Engineer: The target is the Pathogenicity locus protein: MDKNKSKNTDLESVPGVGKNIAQDLRDMGINRVDELKGQDPEDMYARLTILRGRHIDRCMLYVFRCAVYYASNDKHDPELLKWWNWKDI
The starting binder is a nanobody: EVQLVESGGGLVQAGGSLRLSCAASGFTFSKSTFYWYRQAPGKQRVVVASITSRYRTSYSNSVKGRFTISRDNAKNTVYLQMNSLKPEDTAVYYCARDEVDGYEDWSHWGQGTQVTVSS

Folding the sequences together gives this model.
């Protein structure tokens, strides 16, 4: 399959999102990259916290901010694809 | 300094209602996400409700439909309306805000407020 054709459906293509975080997104009902568009990273983090029943490392919020930025823009600043640059802005 | 002060707990019969309050200071309240946690005797602290700065709410399955989290940004206060209380809701209730810059510790937890539900 063409790599470009699968990008909008493969959650693991998102910067900072590996197998475990891709499963977290699927557990929250987000199955495709384009479904990240319009999501609120703060709400995603709160939903995951409730879903898991316990505190989630705050780095997850930074990953969600980066992921939503990635999915919501056609062009990307390379520095904004580094999830650690999304610390408490 | 960050302060979160819970109040409104008490002893109530099963099926009753209580409203908890959390007075907050020392940070920008309007931009924070808040949580209610509870800790039953001998159990770990677990989250039961959340509310974001955009007023999005989420609830654990154990309290969904019975508890309502709300916030008043003008009063810097978070609330938990607890209806149809059950003995298994007996716990110390804590409010918390989302962490900033990493590790969460006791500095963001108040003393909590005791809720005791008798059968």
Where do they meet?

Analyst: All structures and outcomes here are predictions, not measurements. Numbered sequentially along each chain, the target site has an acidic patch (D40, E42, D43), a more hydrophobic helical face (Y45, A46, T49, I50), and a loop running through G53 and H55 toward R58. All three binder CDRs take part, along with framework V47.

Engineer: How does the candidate R56H/D98Y fare?

Analyst: R56 in CDR2 forms a salt bridge with target D43, while D98 in CDR3 bridges to target R58 and lies near the like-charged E42. The pair is predicted to be harmful. No reliable pose emerges, but losing both bridges is a plausible cause.

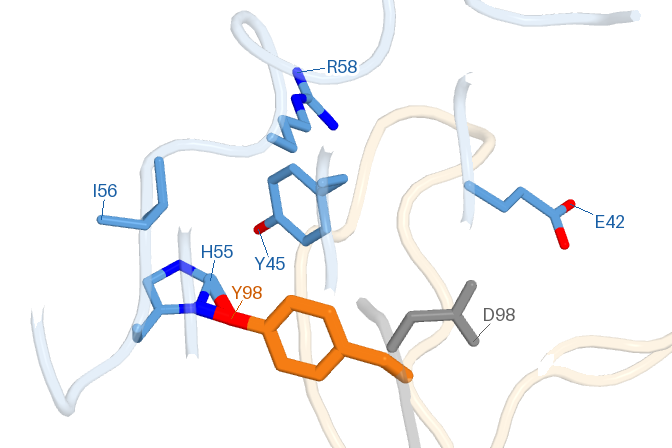
D98Y, with the old side chain gray and the new orange, beside target E42, Y45 and R58 in blue. Dashes in these pictures mark polar contacts in a single prediction; the description keeps to bonds found in a majority of the models.

Engineer: What about T52K/S58D, in CDR2?

Analyst: T52 rests against target D43, and S58 against target I50. This is a far poorer predicted binder, with uncertain placement. Lysine may be too long, or aspartate too polar beside isoleucine.

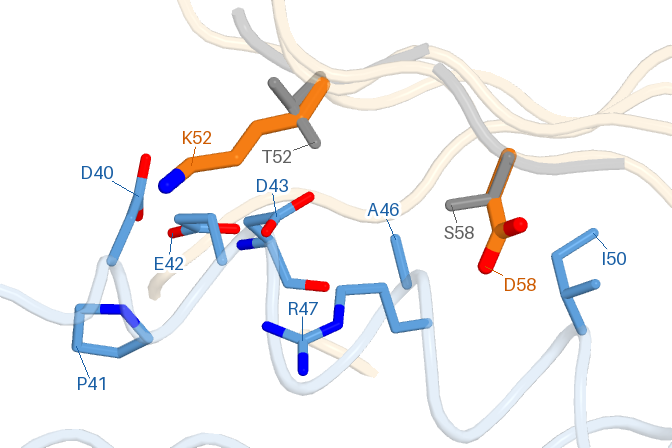
T52K/S58D overlaid on the earlier pose, with target D43 and I50.

Engineer: And Y35E/D101E?

Analyst: Y35 in CDR1 covers target A46 and T49, while D101 in CDR3 grazes target D88. The modelled interaction gets much weaker, and the new contacts are unclear. Trading an aromatic ring for a charge could spoil the packing, though neither substitution is isolated.

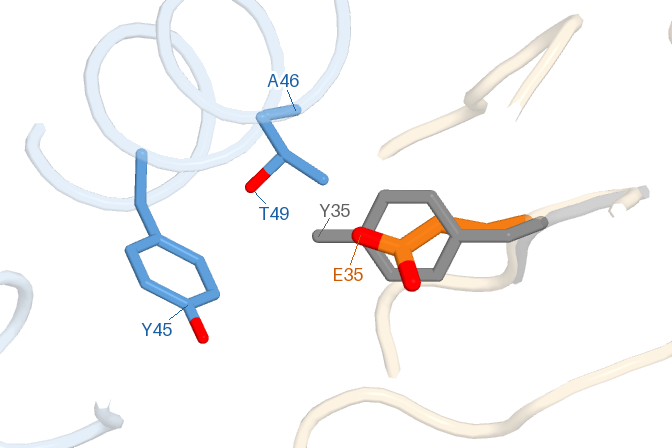
Y35E with target Y45, A46 and T49.

Engineer: What does R54E/D98Y do?

Analyst: R54 in CDR2 pairs with target D40, and D98 with target R58. The change is computed to be strongly unfavorable, with no dependable pose. Besides removing both salt bridges, it probably brings a repelling charge to the acidic patch.

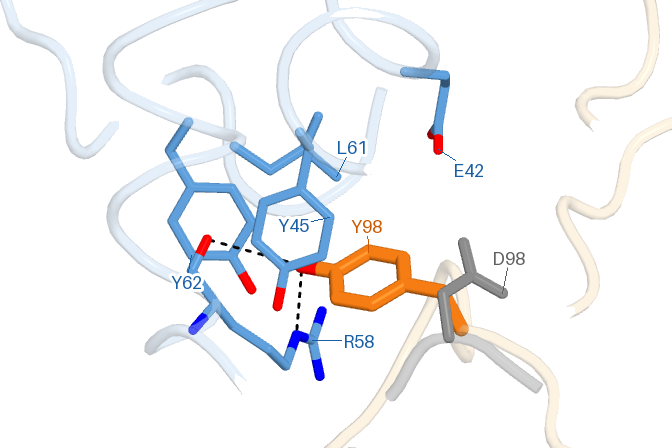
D98Y with target E42, Y45, R58 and L61.

Engineer: How about Y35H/S50R?

Analyst: Y35 lies over target A46 and T49, and S50 in CDR2 meets target I50. Predicted binding gets much weaker, so the start remains the current lead. The geometry is unresolved, but a smaller polar ring and a bulky charge may both suit this hydrophobic face poorly.

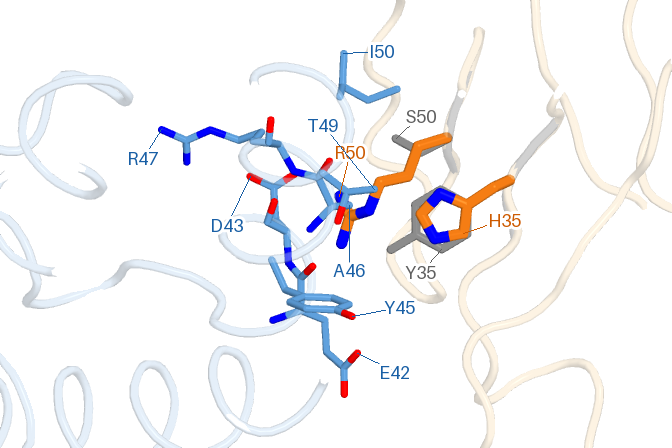
Y35H/S50R overlaid on the earlier pose, with target A46, T49 and I50.

Engineer: And S107L, in CDR3?

Analyst: S107 has no consistent contact with the target. The substitution is predicted to be helpful and enters the current lead. Leucine lies against target H55, and hydrogen bonds appear from binder Y37 to the H55 backbone, binder S53 to target E42, and binder D98 to target Y45. The gain may reflect this wider settling as well as the leucine contact.

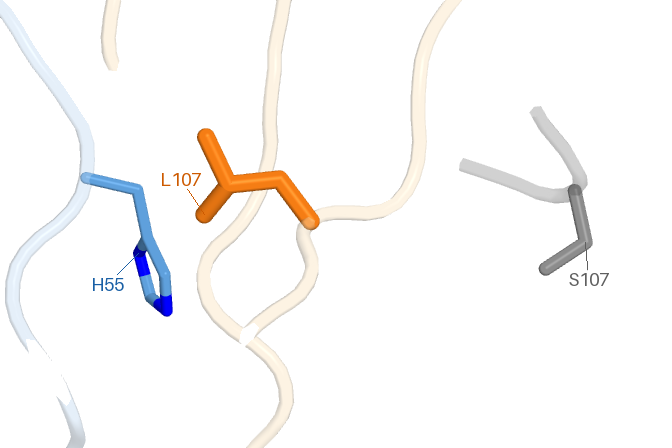
S107L beside target H55, with the old binder overlaid on the new pose.

Engineer: What happens with T52H?

Analyst: T52 now sits against target E42. Histidine is computed to be highly unfavorable and leaves the pose uncertain. As a lone substitution, it suggests there is little room here for a ring.

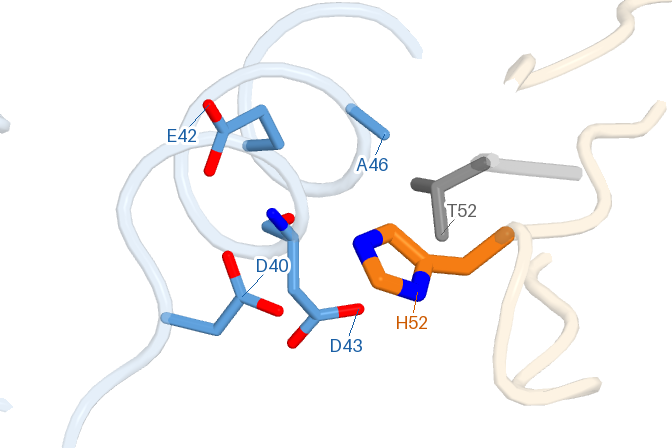
T52H with target D40, E42, D43 and A46.

Engineer: And with T52E/E99Q?

Analyst: T52 contacts target E42, while E99 in CDR3 only brushes target R58. The candidate is a much poorer predicted binder and cannot be placed reliably. Glutamate at 52 would add length and negative charge beside the acidic patch, although E99Q may contribute.

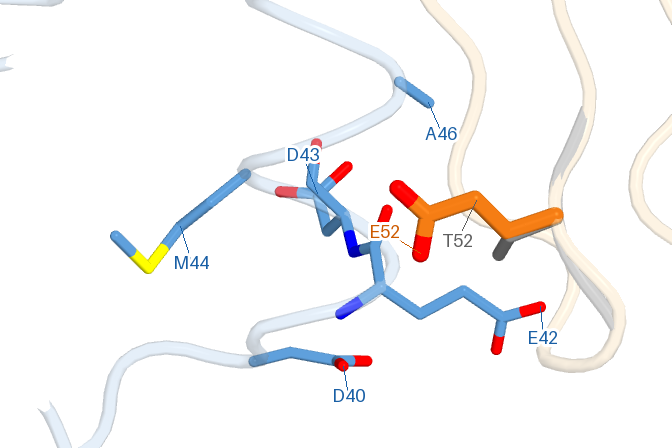
T52E overlaid on the earlier pose, with target D40, E42 and D43.

Engineer: What of T33K/T52N?

Analyst: T33 in CDR1 just reaches target E42 and A46, and T52 also meets E42. The modelled interaction gets far weaker, leaving no trustworthy contacts. Asparagine may not reproduce threonine's compact fit, or lysine may crowd the helix.

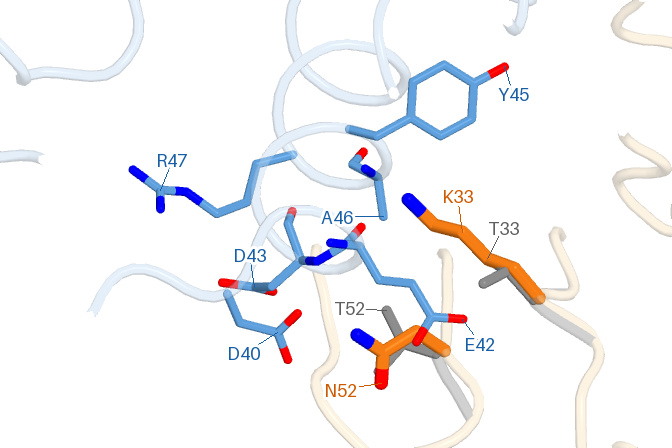
T33K/T52N overlaid on the earlier pose, with target E42, Y45 and A46.

Engineer: How does Y35R/S53D compare?

Analyst: Y35 leans on target T49, and S53 in CDR2 hydrogen-bonds to target E42. Together the substitutions are predicted to be very harmful. Without a clear pose, lost aromatic packing and repulsion from E42 are only possible explanations.

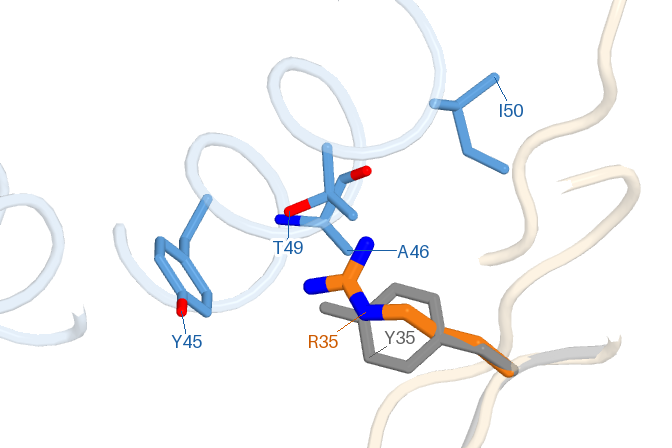
Y35R overlaid on the earlier pose, with target A46, T49 and I50.

Engineer: What about T33I?

Analyst: T33 makes only glancing contact with target E42 and A46. The modelled interaction gets much stronger, and T33I joins S107L in the current lead. Isoleucine nestles against target E42 and Y45. It keeps threonine's branched shape while adding nonpolar bulk, which probably fills space beside the aromatic ring.

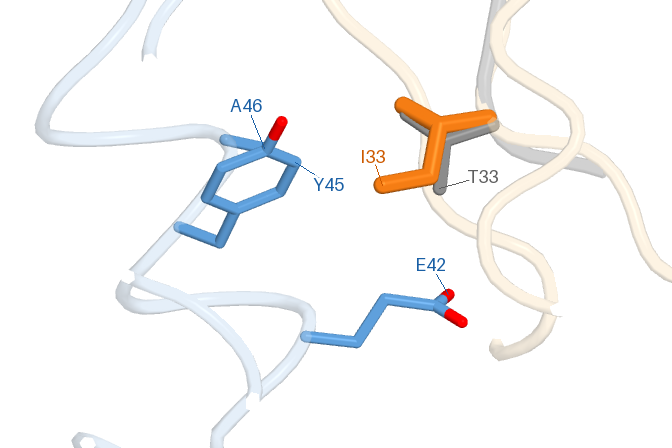
T33I with target E42, Y45 and A46.

Engineer: And E104G, in CDR3?

Analyst: E104 hydrogen-bonds to target R58 through its own backbone. The substitution is predicted to be harmless, without displacing the current lead. Glycine keeps that bond, presumably because it needs no side chain.

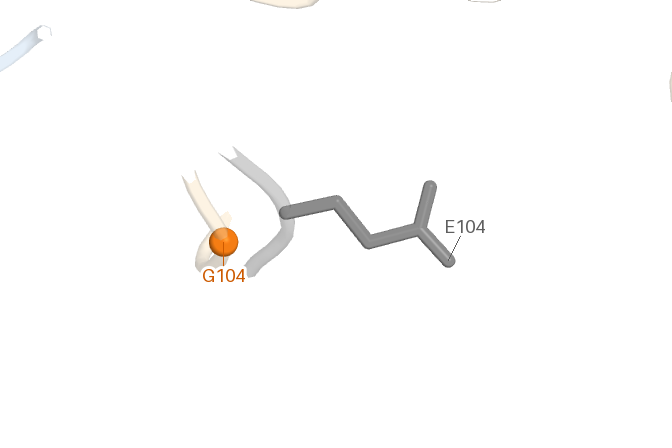
E104G, with no target residue near enough to draw.

Engineer: What does Y59P do?

Analyst: Y59 in CDR2 skims target I50. Predicted binding is about the same, so proline is not kept. It skims I50 too, and although binder E99 loses a backbone hydrogen bond to target R58, the position seems peripheral.

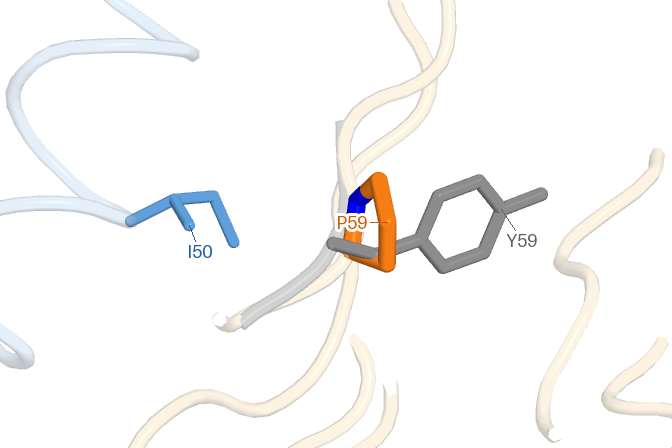
Y59P with target I50.

Engineer: How about V100L/D101R, in CDR3?

Analyst: V100 touches target L61 and bonds through its backbone to R58, while D101 forms a salt bridge with target R65. The pair is computed to be neutral and is not retained. L100 lies against target E42 and Y45, and R101 grazes target R58 and D88. Binder E99 loses its backbone bond, but binder I33 and T52 gain contact with target A46 and D43, respectively. New packing may offset the lost polar contacts.

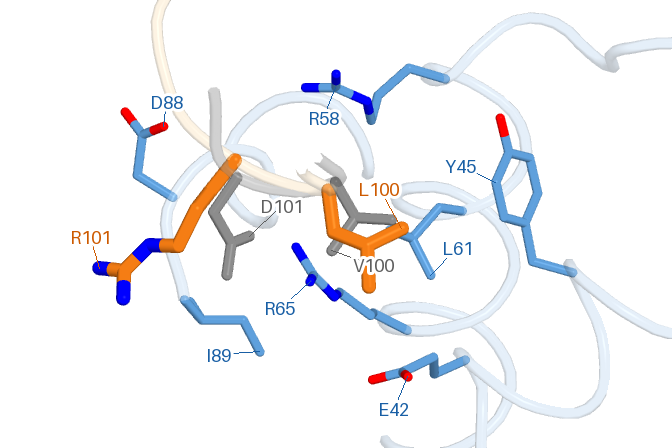
V100L/D101R with target E42, Y45, R58, L61, R65 and D88.

Engineer: And E104D?

Analyst: E104 offers its backbone to target R58. The modelled interaction is essentially unchanged, and the current lead stands. Aspartate preserves the bond as glycine does, again suggesting that this side chain matters little.

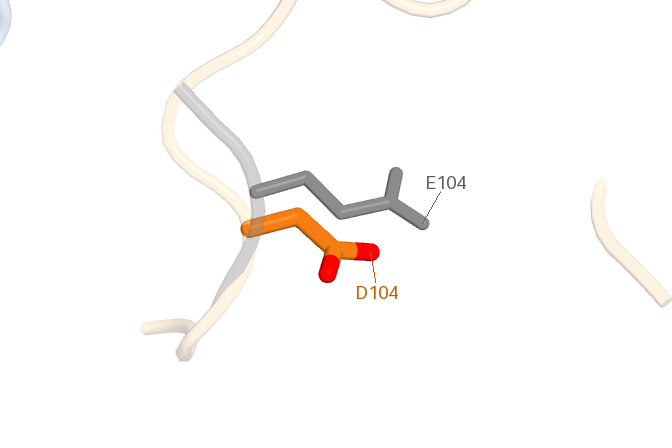
E104D, with no target residue within drawing range.

Engineer: What happens with L107D?

Analyst: L107 rests on target H55. Aspartate is predicted to be harmless, though leucine stays. D107 has no stable contact, and binder Y37 and D105 lose their hydrogen bonds to H55. Binder E104 now bonds to the backbone of target R58 and nears the like-charged D57, while binder T52 gains target D43. These shifts do not clearly explain the result, but the leucine contact appears dispensable in this background.

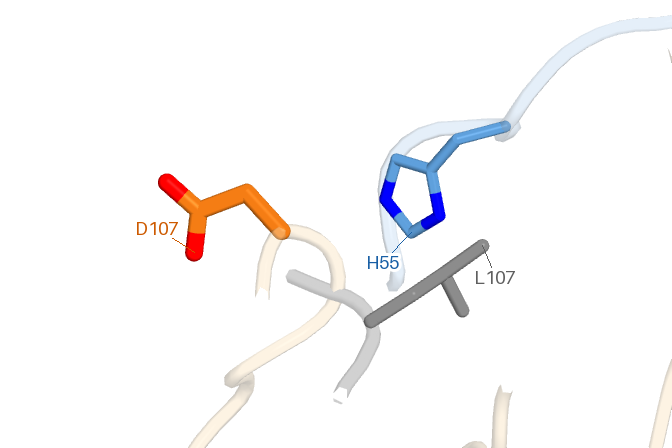
L107D with target H55.

Engineer: What about S53D alone?

Analyst: S53 hydrogen-bonds to target E42 through both backbone and side chain. The candidate is a comparable predicted binder and is not carried forward. D53 disengages, binder T52 loses E42, and binder D98 loses its bond to target Y45, while I33 gains target A46. This tolerance points to Y35R as the likelier problem in Y35R/S53D, although that candidate lacks I33.

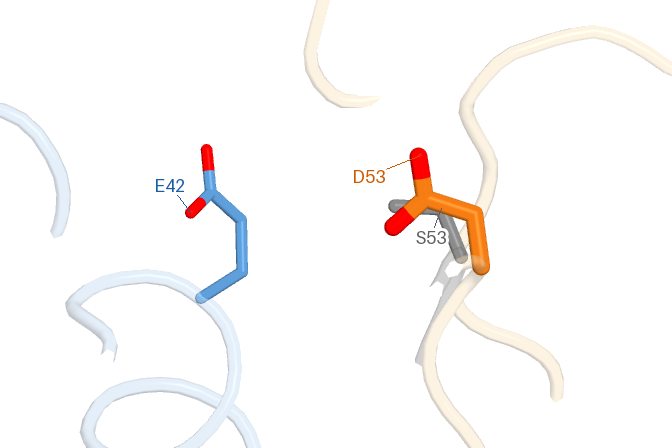
S53D with target E42.

Engineer: How does E99K/W106G fare, in CDR3?

Analyst: The E99 backbone bonds to target R58, and W106 lightly touches target H55. The pair is computed to be favorable and joins the current lead. K99 and G106 only graze those same partners, while binder D98 gains packing against target Y45, and binder D105 against H55. Binder V100 loses its contacts with target R58 and L61, and D101 its bridge to target R65. The loop may settle into a better shape, but neither substitution can be credited alone.

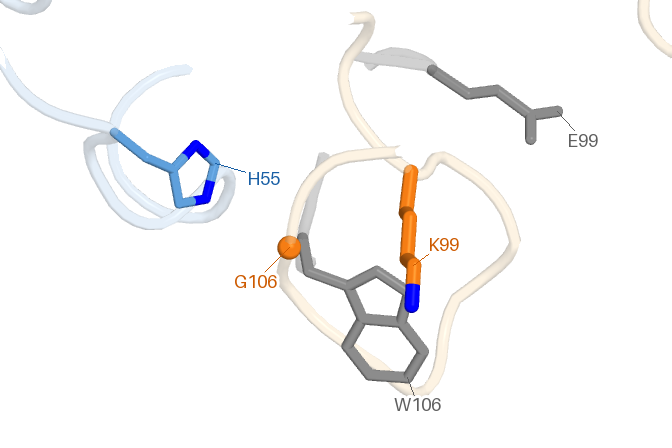
E99K/W106G beside target H55, with the old binder overlaid on the new pose.

Engineer: And T52K/R54H?

Analyst: T52 sits against target E42, and R54 forms a salt bridge with target D40. The modelled interaction gets much weaker, with no credible pose. Crowding at 52 and loss of the bridge are both plausible causes.

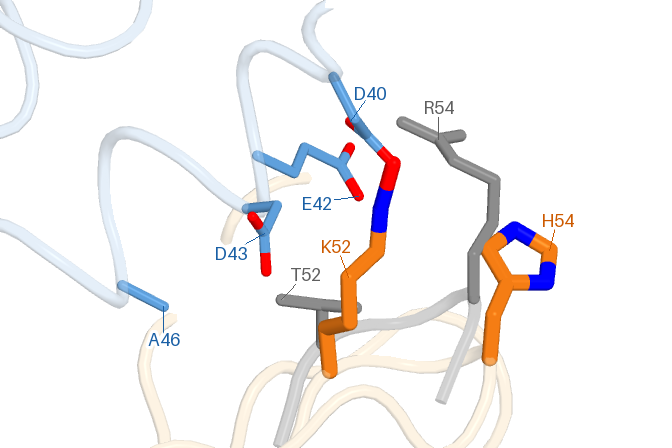
T52K/R54H with target D40, E42 and D43.

Engineer: Which design comes out on top?

Analyst: T33I/E99K/W106G/S107L is a far better predicted binder than the start, with a confidently modelled interface: EVQLVESGGGLVQAGGSLRLSCAASGFTFSKSIFYWYRQAPGKQRVVVASITSRYRTSYSNSVKGRFTISRDNAKNTVYLQMNSLKPEDTAVYYCARDKVDGYEDGLHWGQGTQVTVSS

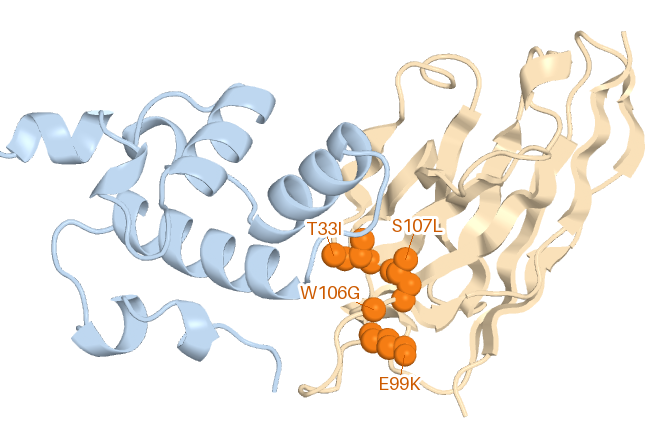
The final complex, with the target pale blue, the binder pale orange and side chains that differ from the start as orange spheres.

Engineer: What does this target want from a binder?

Analyst: The predictions favor nonpolar packing along the target helix, with a branched hydrophobe at binder 33 against target E42 and Y45, and tyrosine at 35 over target T49. Binder V47 and the small S50 and S58 surround target I50. At the acidic patch, they favor keeping binder R54 and R56 opposite D40 and D43, with compact threonine at 52.

Binder D98 supplies an acid for target R58, while binder Y37, D105 and L107 gather around target H55, though the leucine is replaceable. Positions 53, 59 and 104 tolerate the substitutions seen, and K99 and G106 are supported only as a pair.

The predictions argue against bulk at 52, charge at 35, 50 or 58, and removing the salt bridges at 54, 56 and 98. Apart from T52H, those cautions rest on paired substitutions.